Biochemist: The target is a bacterial HIT family protein with this sequence: MNDIYCEQIIPRNIDIDVVTETSSLLAFHHTAPYWERHIVLVPKKHIESLSQITDQEESLKLEIMDTLASISEAVEKEFGGCRVSTNVGNKQSTKHLHWYVHAGKRLRNEDGSLIEKGTISD

The starting design is a nanobody, numbered sequentially along its chain: QVQLQESGGGLVQAGGSLRLSCAASGNTISTAYVGWYRQAPGKEREFVAGISRGGFALYADSVKGRFTISRDNAKNTVYLQMNSLKPEDTAVYYCAVALRTATGRLSDDYYWGQGTQVTVSS

Co-folded model of the target and the binder:
Amino acid sequence: MNDIYCEQIIPRNIDIDVVTETSSLLAFHHTAPYWERHIVLVPKKHIESLSQITDQEESLKLEIMDTLASISEAVEKEFGGCRVSTNVGNKQSTKHLHWYVHAGKRLRNEDGSLIEKGTISD
Amino acid sequence: QVQLQESGGGLVQAGGSLRLSCAASGNTISTAYVGWYRQAPGKEREFVAGISRGGFALYADSVKGRFTISRDNAKNTVYLQMNSLKPEDTAVYYCAVALRTATGRLSDDYYWGQGTQVTVSS
């Protein structure tokens, strides 16, 4: 199954704003952010979701947590706090494991449309 | 304890460049979080850029693509390269440092420099 991360983002077939990159991971600013700060962390290896991670990915698991911690530190310094999330199963629009680190005012409804002023609480 | 000295400010025409320096003494900042903030007259101090351990950086949207934060651990110094300067970049620029505890946790508190004036004329 094709995915935008493997097909477009990781190989740089589209322009992205990179936050940090290792041999195993890519972090970048979301191209259509839902929050004032919206960072995506994606492992370069195709793993469908968090529920599909196994013990064979032990070093990858550690690197993911270390990278999320570093991004969270920086976002916390900028915004005072952040949320870290990952969707699993039918909550995923793309079957490639990824996390969000996000903070600030929400900018978009779930459907991707921009939020009118005063319709959503922080 | 750490003492911070900003330098490199001054008067520059719109479109020009400046490089700010934040030299630290009394403690190493090699693993610290270092932020640049700015304050224009009558406005609140605002985040400009921050750099985490390992060189990972975040930027305010208003300066992204124009400013670059970097760290030179051998000189115990952090830089802010400011390109394509605009009159709205006029402010006093402050360096801020959060040190790490022995366990690696970032301090909640900042040490602040005295500030350096940047004035961009049209």

How does it sit on the target?

Structural biologist: The structures and binding outcomes here are all computed, not measured. In the binder's CDR2, Phe56 covers the target's Val19, Thr20, Ser70, Ile71 and Ala74, while Leu58 lies against Ala74 and Val75. Tyr33 in CDR1, Leu106 in CDR3 and framework Phe47 rest along the target helix spanning Glu73 to Glu78. The binder's Arg100 and Lys64 form salt bridges with the target's Glu73 and Asp17, although Lys64 also lies near the like-charged target Arg37. The backbones of binder Tyr59 and Ser107 hydrogen-bond to target Arg37 and Lys77, respectively.

Biochemist: What does G54N do in CDR2?

Structural biologist: This mutant scores above the starting design and becomes the best design so far. Gly54 has no consistent contact with the target, whereas Asn54 hydrogen-bonds to the target's Ser70. The binder's Asp108 also gains a backbone hydrogen bond to target Lys77. The amide probably helps by reaching a hydroxyl that glycine, lacking a side chain, cannot.

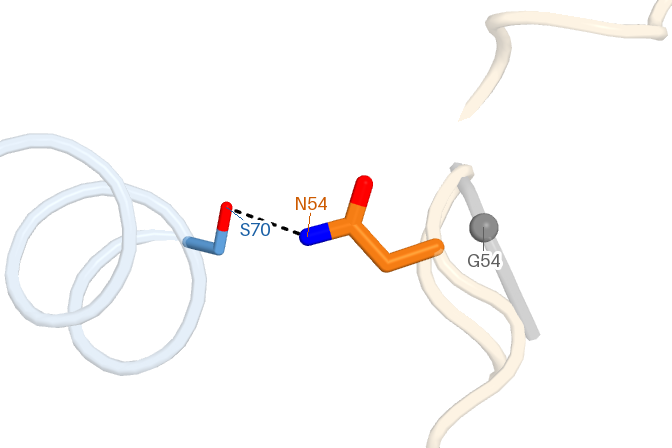
G54N beside target Ser70, with the old side chain in gray, the new one in orange and target residues in blue. The close-ups each come from a single predicted structure, whose polar contacts are dashed; only those that persist from model to model count as bonds in the text.

Biochemist: With Asn54 kept, what about F56H in the same loop?

Structural biologist: It scores far below the best design so far. Phe56 lies across the largely nonpolar target patch around Val19, Ile71 and Ala74, but with histidine no reliable binding pose emerges. A polar imidazole is presumably a poor match for that surface.

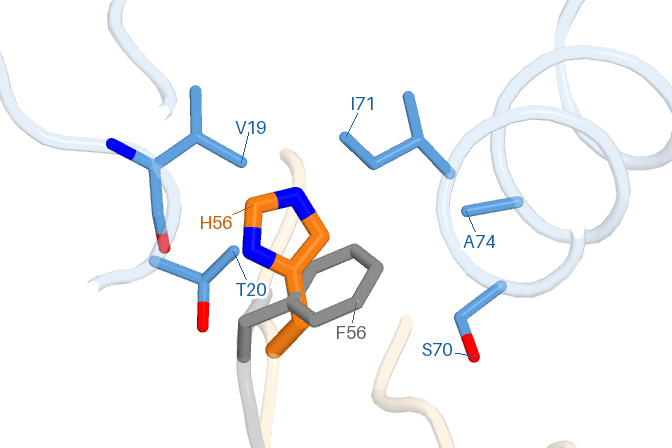
F56H overlaid on the earlier design's pose, with target Val19, Thr20, Ser70, Ile71 and Ala74.

Biochemist: How does A98D in CDR3 fare?

Structural biologist: It scores below the best design so far. Ala98 only grazes the target's Lys77. Aspartate packs against that lysine and forms a salt bridge with it, but also approaches the negative target Glu73. Elsewhere, the binder's Tyr33 and Arg53 gain contacts with Glu73, and its Leu58 with Val19, while its Leu106 and Ser107 lose their hold on the helix. Repulsion and those lost CDR3 contacts may outweigh the gains.

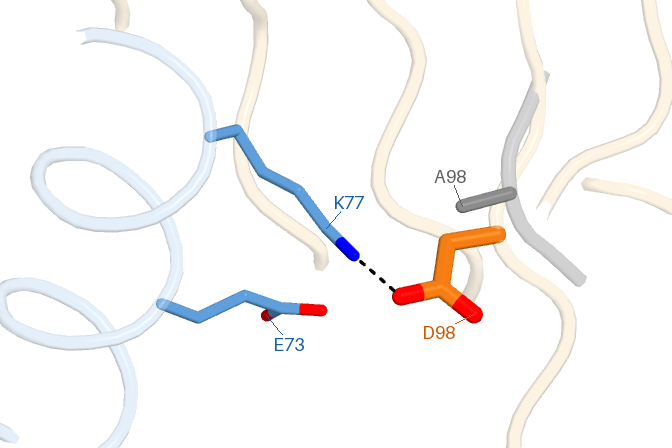
A98D with target Glu73 and Lys77.

Biochemist: And D108W, farther along CDR3?

Structural biologist: That mutant scores far below the best design so far. Tryptophan keeps the backbone hydrogen bond that Asp108 makes to target Lys77 and adds packing against target Glu76, but the binder shifts on the target. Accommodating the bulky ring may disturb the wider fit.

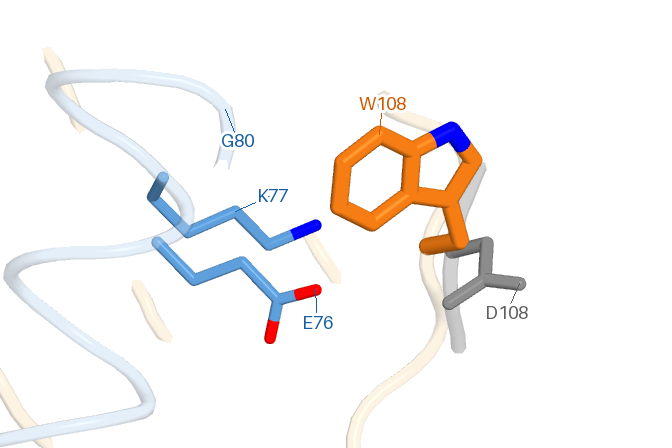
D108W with target Glu76, Lys77 and Gly80.

Biochemist: What happens with F56V?

Structural biologist: It scores about level with the best design so far, so Phe56 stays. Valine touches only Thr20 and Ile71 of the target patch that phenylalanine covers. The binder's Asp61 gains a salt bridge with target Arg37, while its Tyr37 and Asp108 lose hydrogen bonds to target Lys77. Set beside histidine, this suggests that nonpolar character matters more here than a ring.

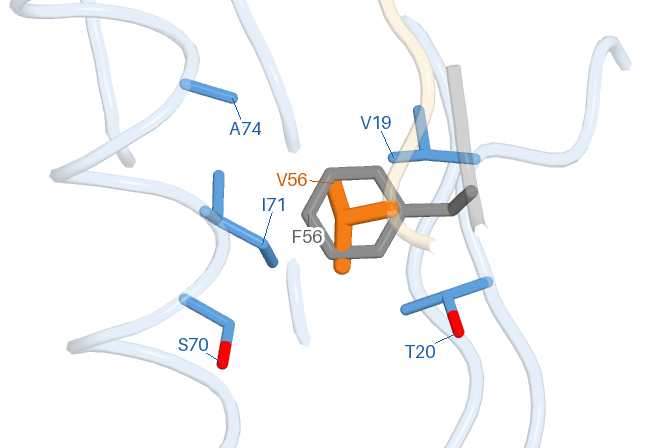
F56V with target Val19, Thr20, Ser70, Ile71 and Ala74.

Biochemist: What about A98K in CDR3?

Structural biologist: It scores far below the best design so far. Alanine's glancing contact with target Lys77 gives way to a complex that cannot be modelled with confidence. A long, positive side chain beside that lysine could be unfavorable, though aspartate also does worse than alanine, so charge alone is unlikely to be the explanation.

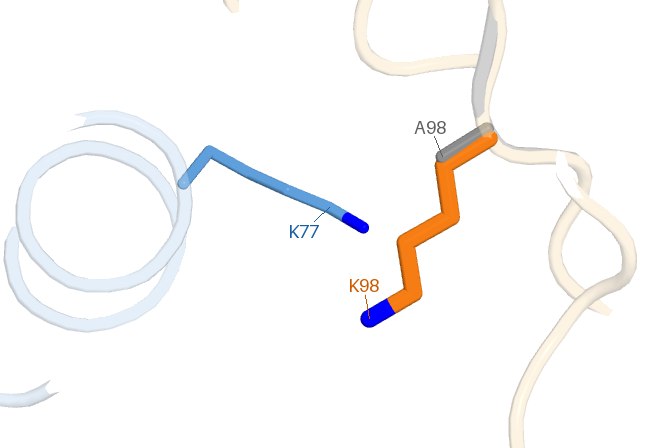
A98K overlaid on the earlier design's pose, with target Lys77.

Biochemist: Where does D109Y, also in CDR3, land?

Structural biologist: Far below the best design so far. Asp109 merely brushes the target's Lys77, yet the tyrosine mutant has no dependable pose. So faint a contact does not explain the drop, although the aspartate might help shape the loop.

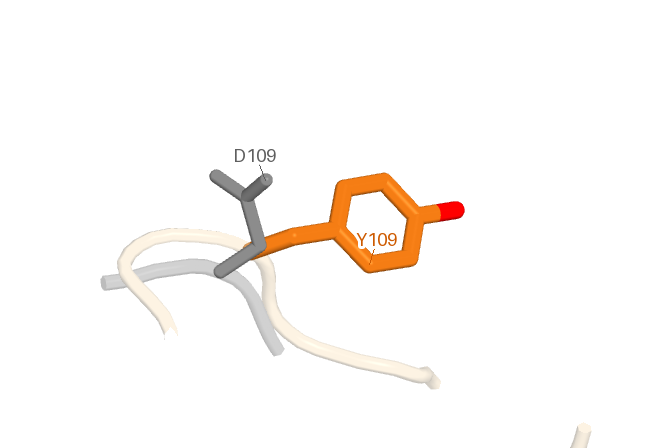
D109Y, with no target residue near enough to be drawn.

Biochemist: And V34L in CDR1?

Structural biologist: This one scores above the best design so far and takes its place. Neither valine nor leucine makes a lasting contact with the target, so the interface offers no direct explanation. This position usually points into a nanobody's core, where leucine might better support the neighboring Tyr33, but that is conjecture.

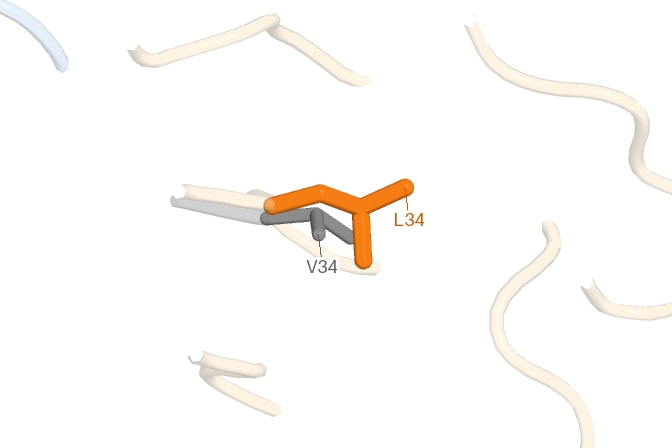
V34L, with no target residue within drawing range.

Biochemist: With Asn54 and Leu34 carried forward, what does Y33W do?

Structural biologist: It scores far below the best design so far. Tyr33 rests on the target's Ala74 and Lys77, and with tryptophan the binder has no convincing placement. The indole is still aromatic, but may be too broad to fit against the helix.

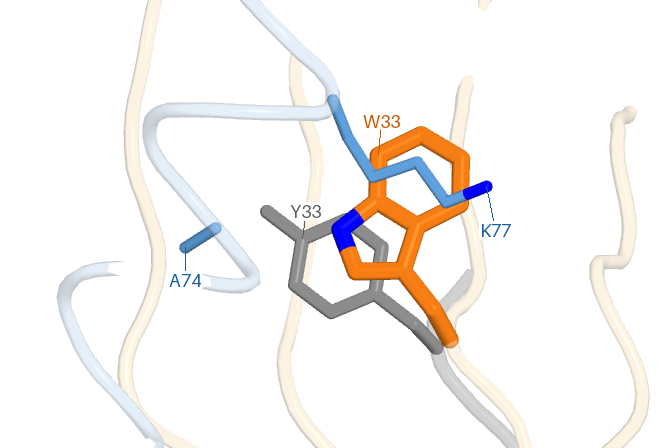
Y33W with target Ala74 and Lys77.

Biochemist: And Y33L at the same position?

Structural biologist: Leucine also scores far below the best design so far. No trustworthy pose replaces the one in which tyrosine meets target Ala74 and Lys77. Since a larger and a smaller hydrophobic residue both fare badly, the site seems to favor tyrosine's particular shape, and perhaps its hydroxyl.

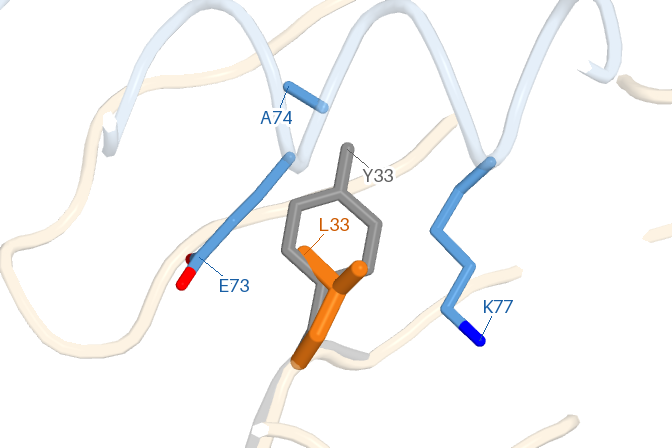
Y33L overlaid on the earlier design's pose, with target Glu73, Ala74 and Lys77.

Biochemist: How does F56G in CDR2 compare?

Structural biologist: It scores far below the best design so far. Glycine removes the side chain covering the target patch around Val19 and Ile71, and the predicted arrangement becomes uncertain. Valine suggests that a smaller nonpolar group can suffice, but glycine offers none and may also loosen the loop.

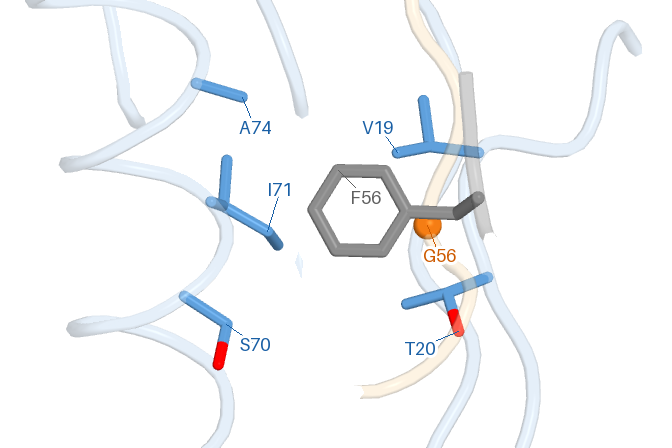
F56G with target Val19, Thr20, Ser70, Ile71 and Ala74.

Biochemist: What comes of L58I, nearby?

Structural biologist: The mutant scores far below the best design so far. Leu58 nestles against the target's Ala74 and Val75, whereas isoleucine yields no credible pose. The two are equal in size and similarly hydrophobic, so the likely difficulty is shape, as isoleucine branches closer to the backbone.

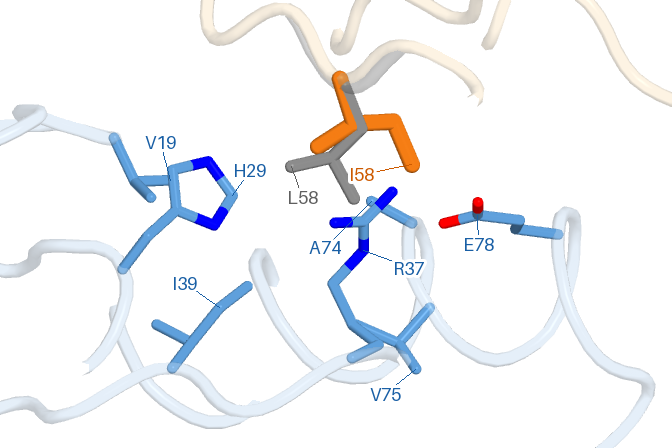
L58I overlaid on the earlier design's pose, with surrounding target residues including Val19, Ala74 and Val75.

Biochemist: What about Y110W in CDR3?

Structural biologist: It scores below the best design so far. Tryptophan lies against the target's Lys77, as Tyr110 does, and aromatic rings generally suit a lysine's long side chain. However, the binder's Asp108 now sits near the target's Glu76. The larger ring may nudge the loop and bring those negative charges together.

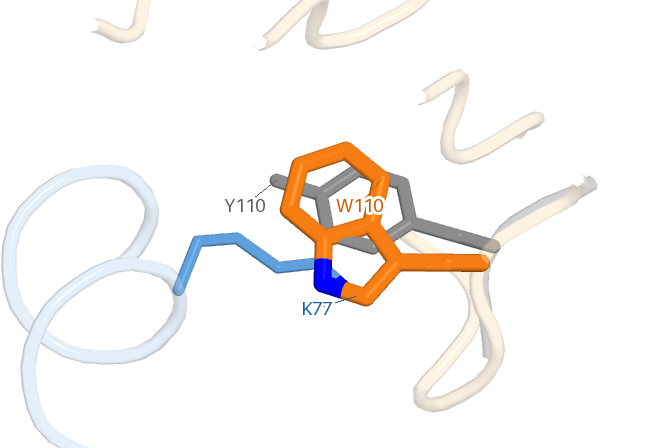
Y110W with target Lys77.

Biochemist: And Y110H?

Structural biologist: That substitution scores far below the best design so far. Tyrosine packs against target Lys77, but histidine leaves the binder without a well-defined pose. Its smaller, more polar ring probably makes a poorer partner for the lysine than either tyrosine or tryptophan.

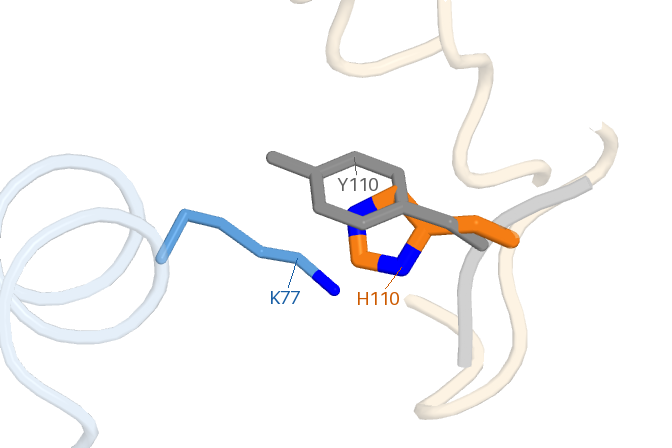
Y110H with target Lys77.

Biochemist: What does L58F do in CDR2?

Structural biologist: It scores far below the best design so far. Leucine's fit against target Ala74 and Val75 gives way to an unreliable model of the complex. Together with isoleucine, this implies that hydrophobicity is not enough here, and a rigid ring may crowd the site.

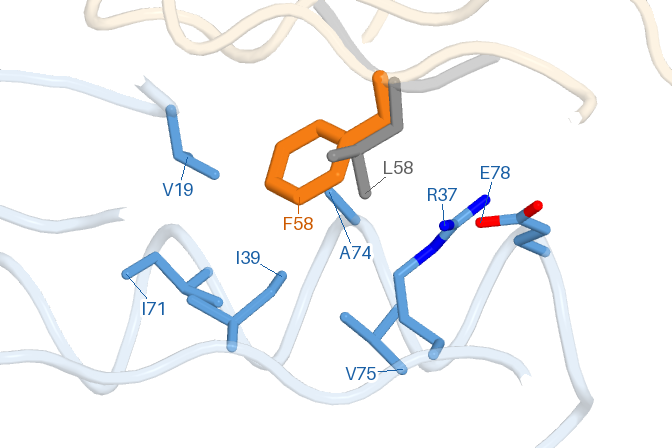
L58F with surrounding target residues including Ile71, Ala74 and Val75.

Biochemist: How does A98S in CDR3 fare?

Structural biologist: Serine scores far below the best design so far. It turns alanine's marginal contact with target Lys77 into a hydrogen bond, so the contacts do not account for the loss. Aspartate, lysine and serine are all larger and more polar than alanine, which suggests that this position prefers a small, nonpolar side chain.

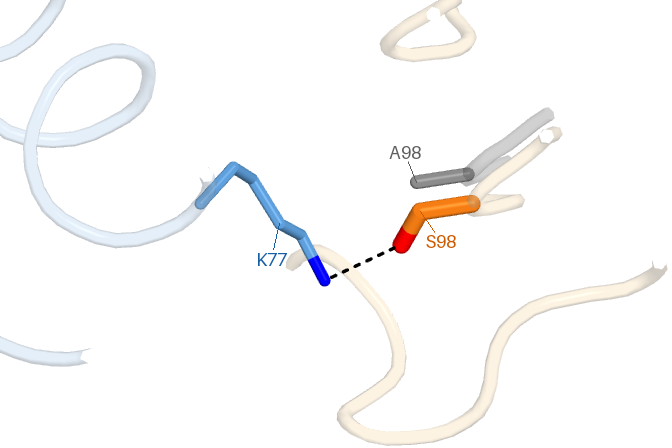
A98S with target Lys77.

Biochemist: Which design is best overall?

Structural biologist: G54N+V34L scores far above the starting design, although its predicted interface carries only moderate confidence. Its sequence is: QVQLQESGGGLVQAGGSLRLSCAASGNTISTAYLGWYRQAPGKEREFVAGISRNGFALYADSVKGRFTISRDNAKNTVYLQMNSLKPEDTAVYYCAVALRTATGRLSDDYYWGQGTQVTVSS

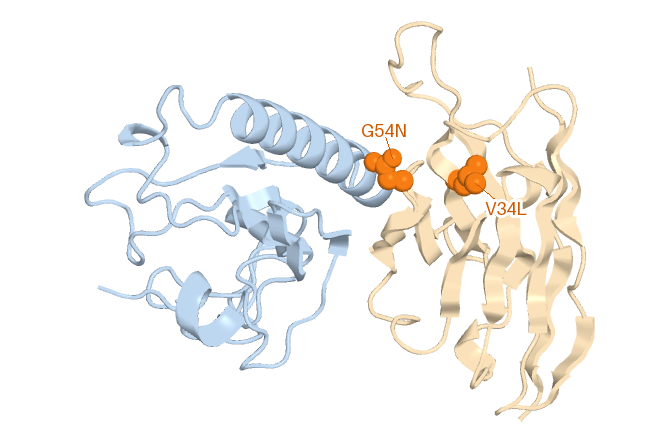
The whole final complex, with the target in pale blue, the binder in pale orange and the side chains changed by G54N+V34L as orange spheres.

Biochemist: So what does this target want from a binder?

Structural biologist: The predictions favor nonpolar cover over the target's Val19, Thr20, Ile71, Ala74 and Val75. On the binder, that means phenylalanine or valine at position 56 and leucine at 58. They also favor surrounding the target's Lys77 with the binder's Tyr33, Leu106 and Tyr110, supported by hydrogen bonds from Tyr37 and the backbones of Ser107 and Asp108. Binder Phe47 rests on target Glu78, and salt bridges join binder Arg100 and Lys64 to target Glu73 and Asp17, though those positions are untested. Asparagine is preferred at binder position 54, within reach of target Ser70, as is leucine at 34, away from the interface.

In the binder, the predictions argue against histidine or glycine at 56, reshaping the side chains at 33, 58 or 110, placing bulky aromatics at 108 or 109, and replacing Ala98 with a polar or charged residue. An added hydrogen bond or salt bridge appears to help only when the surrounding fit is preserved.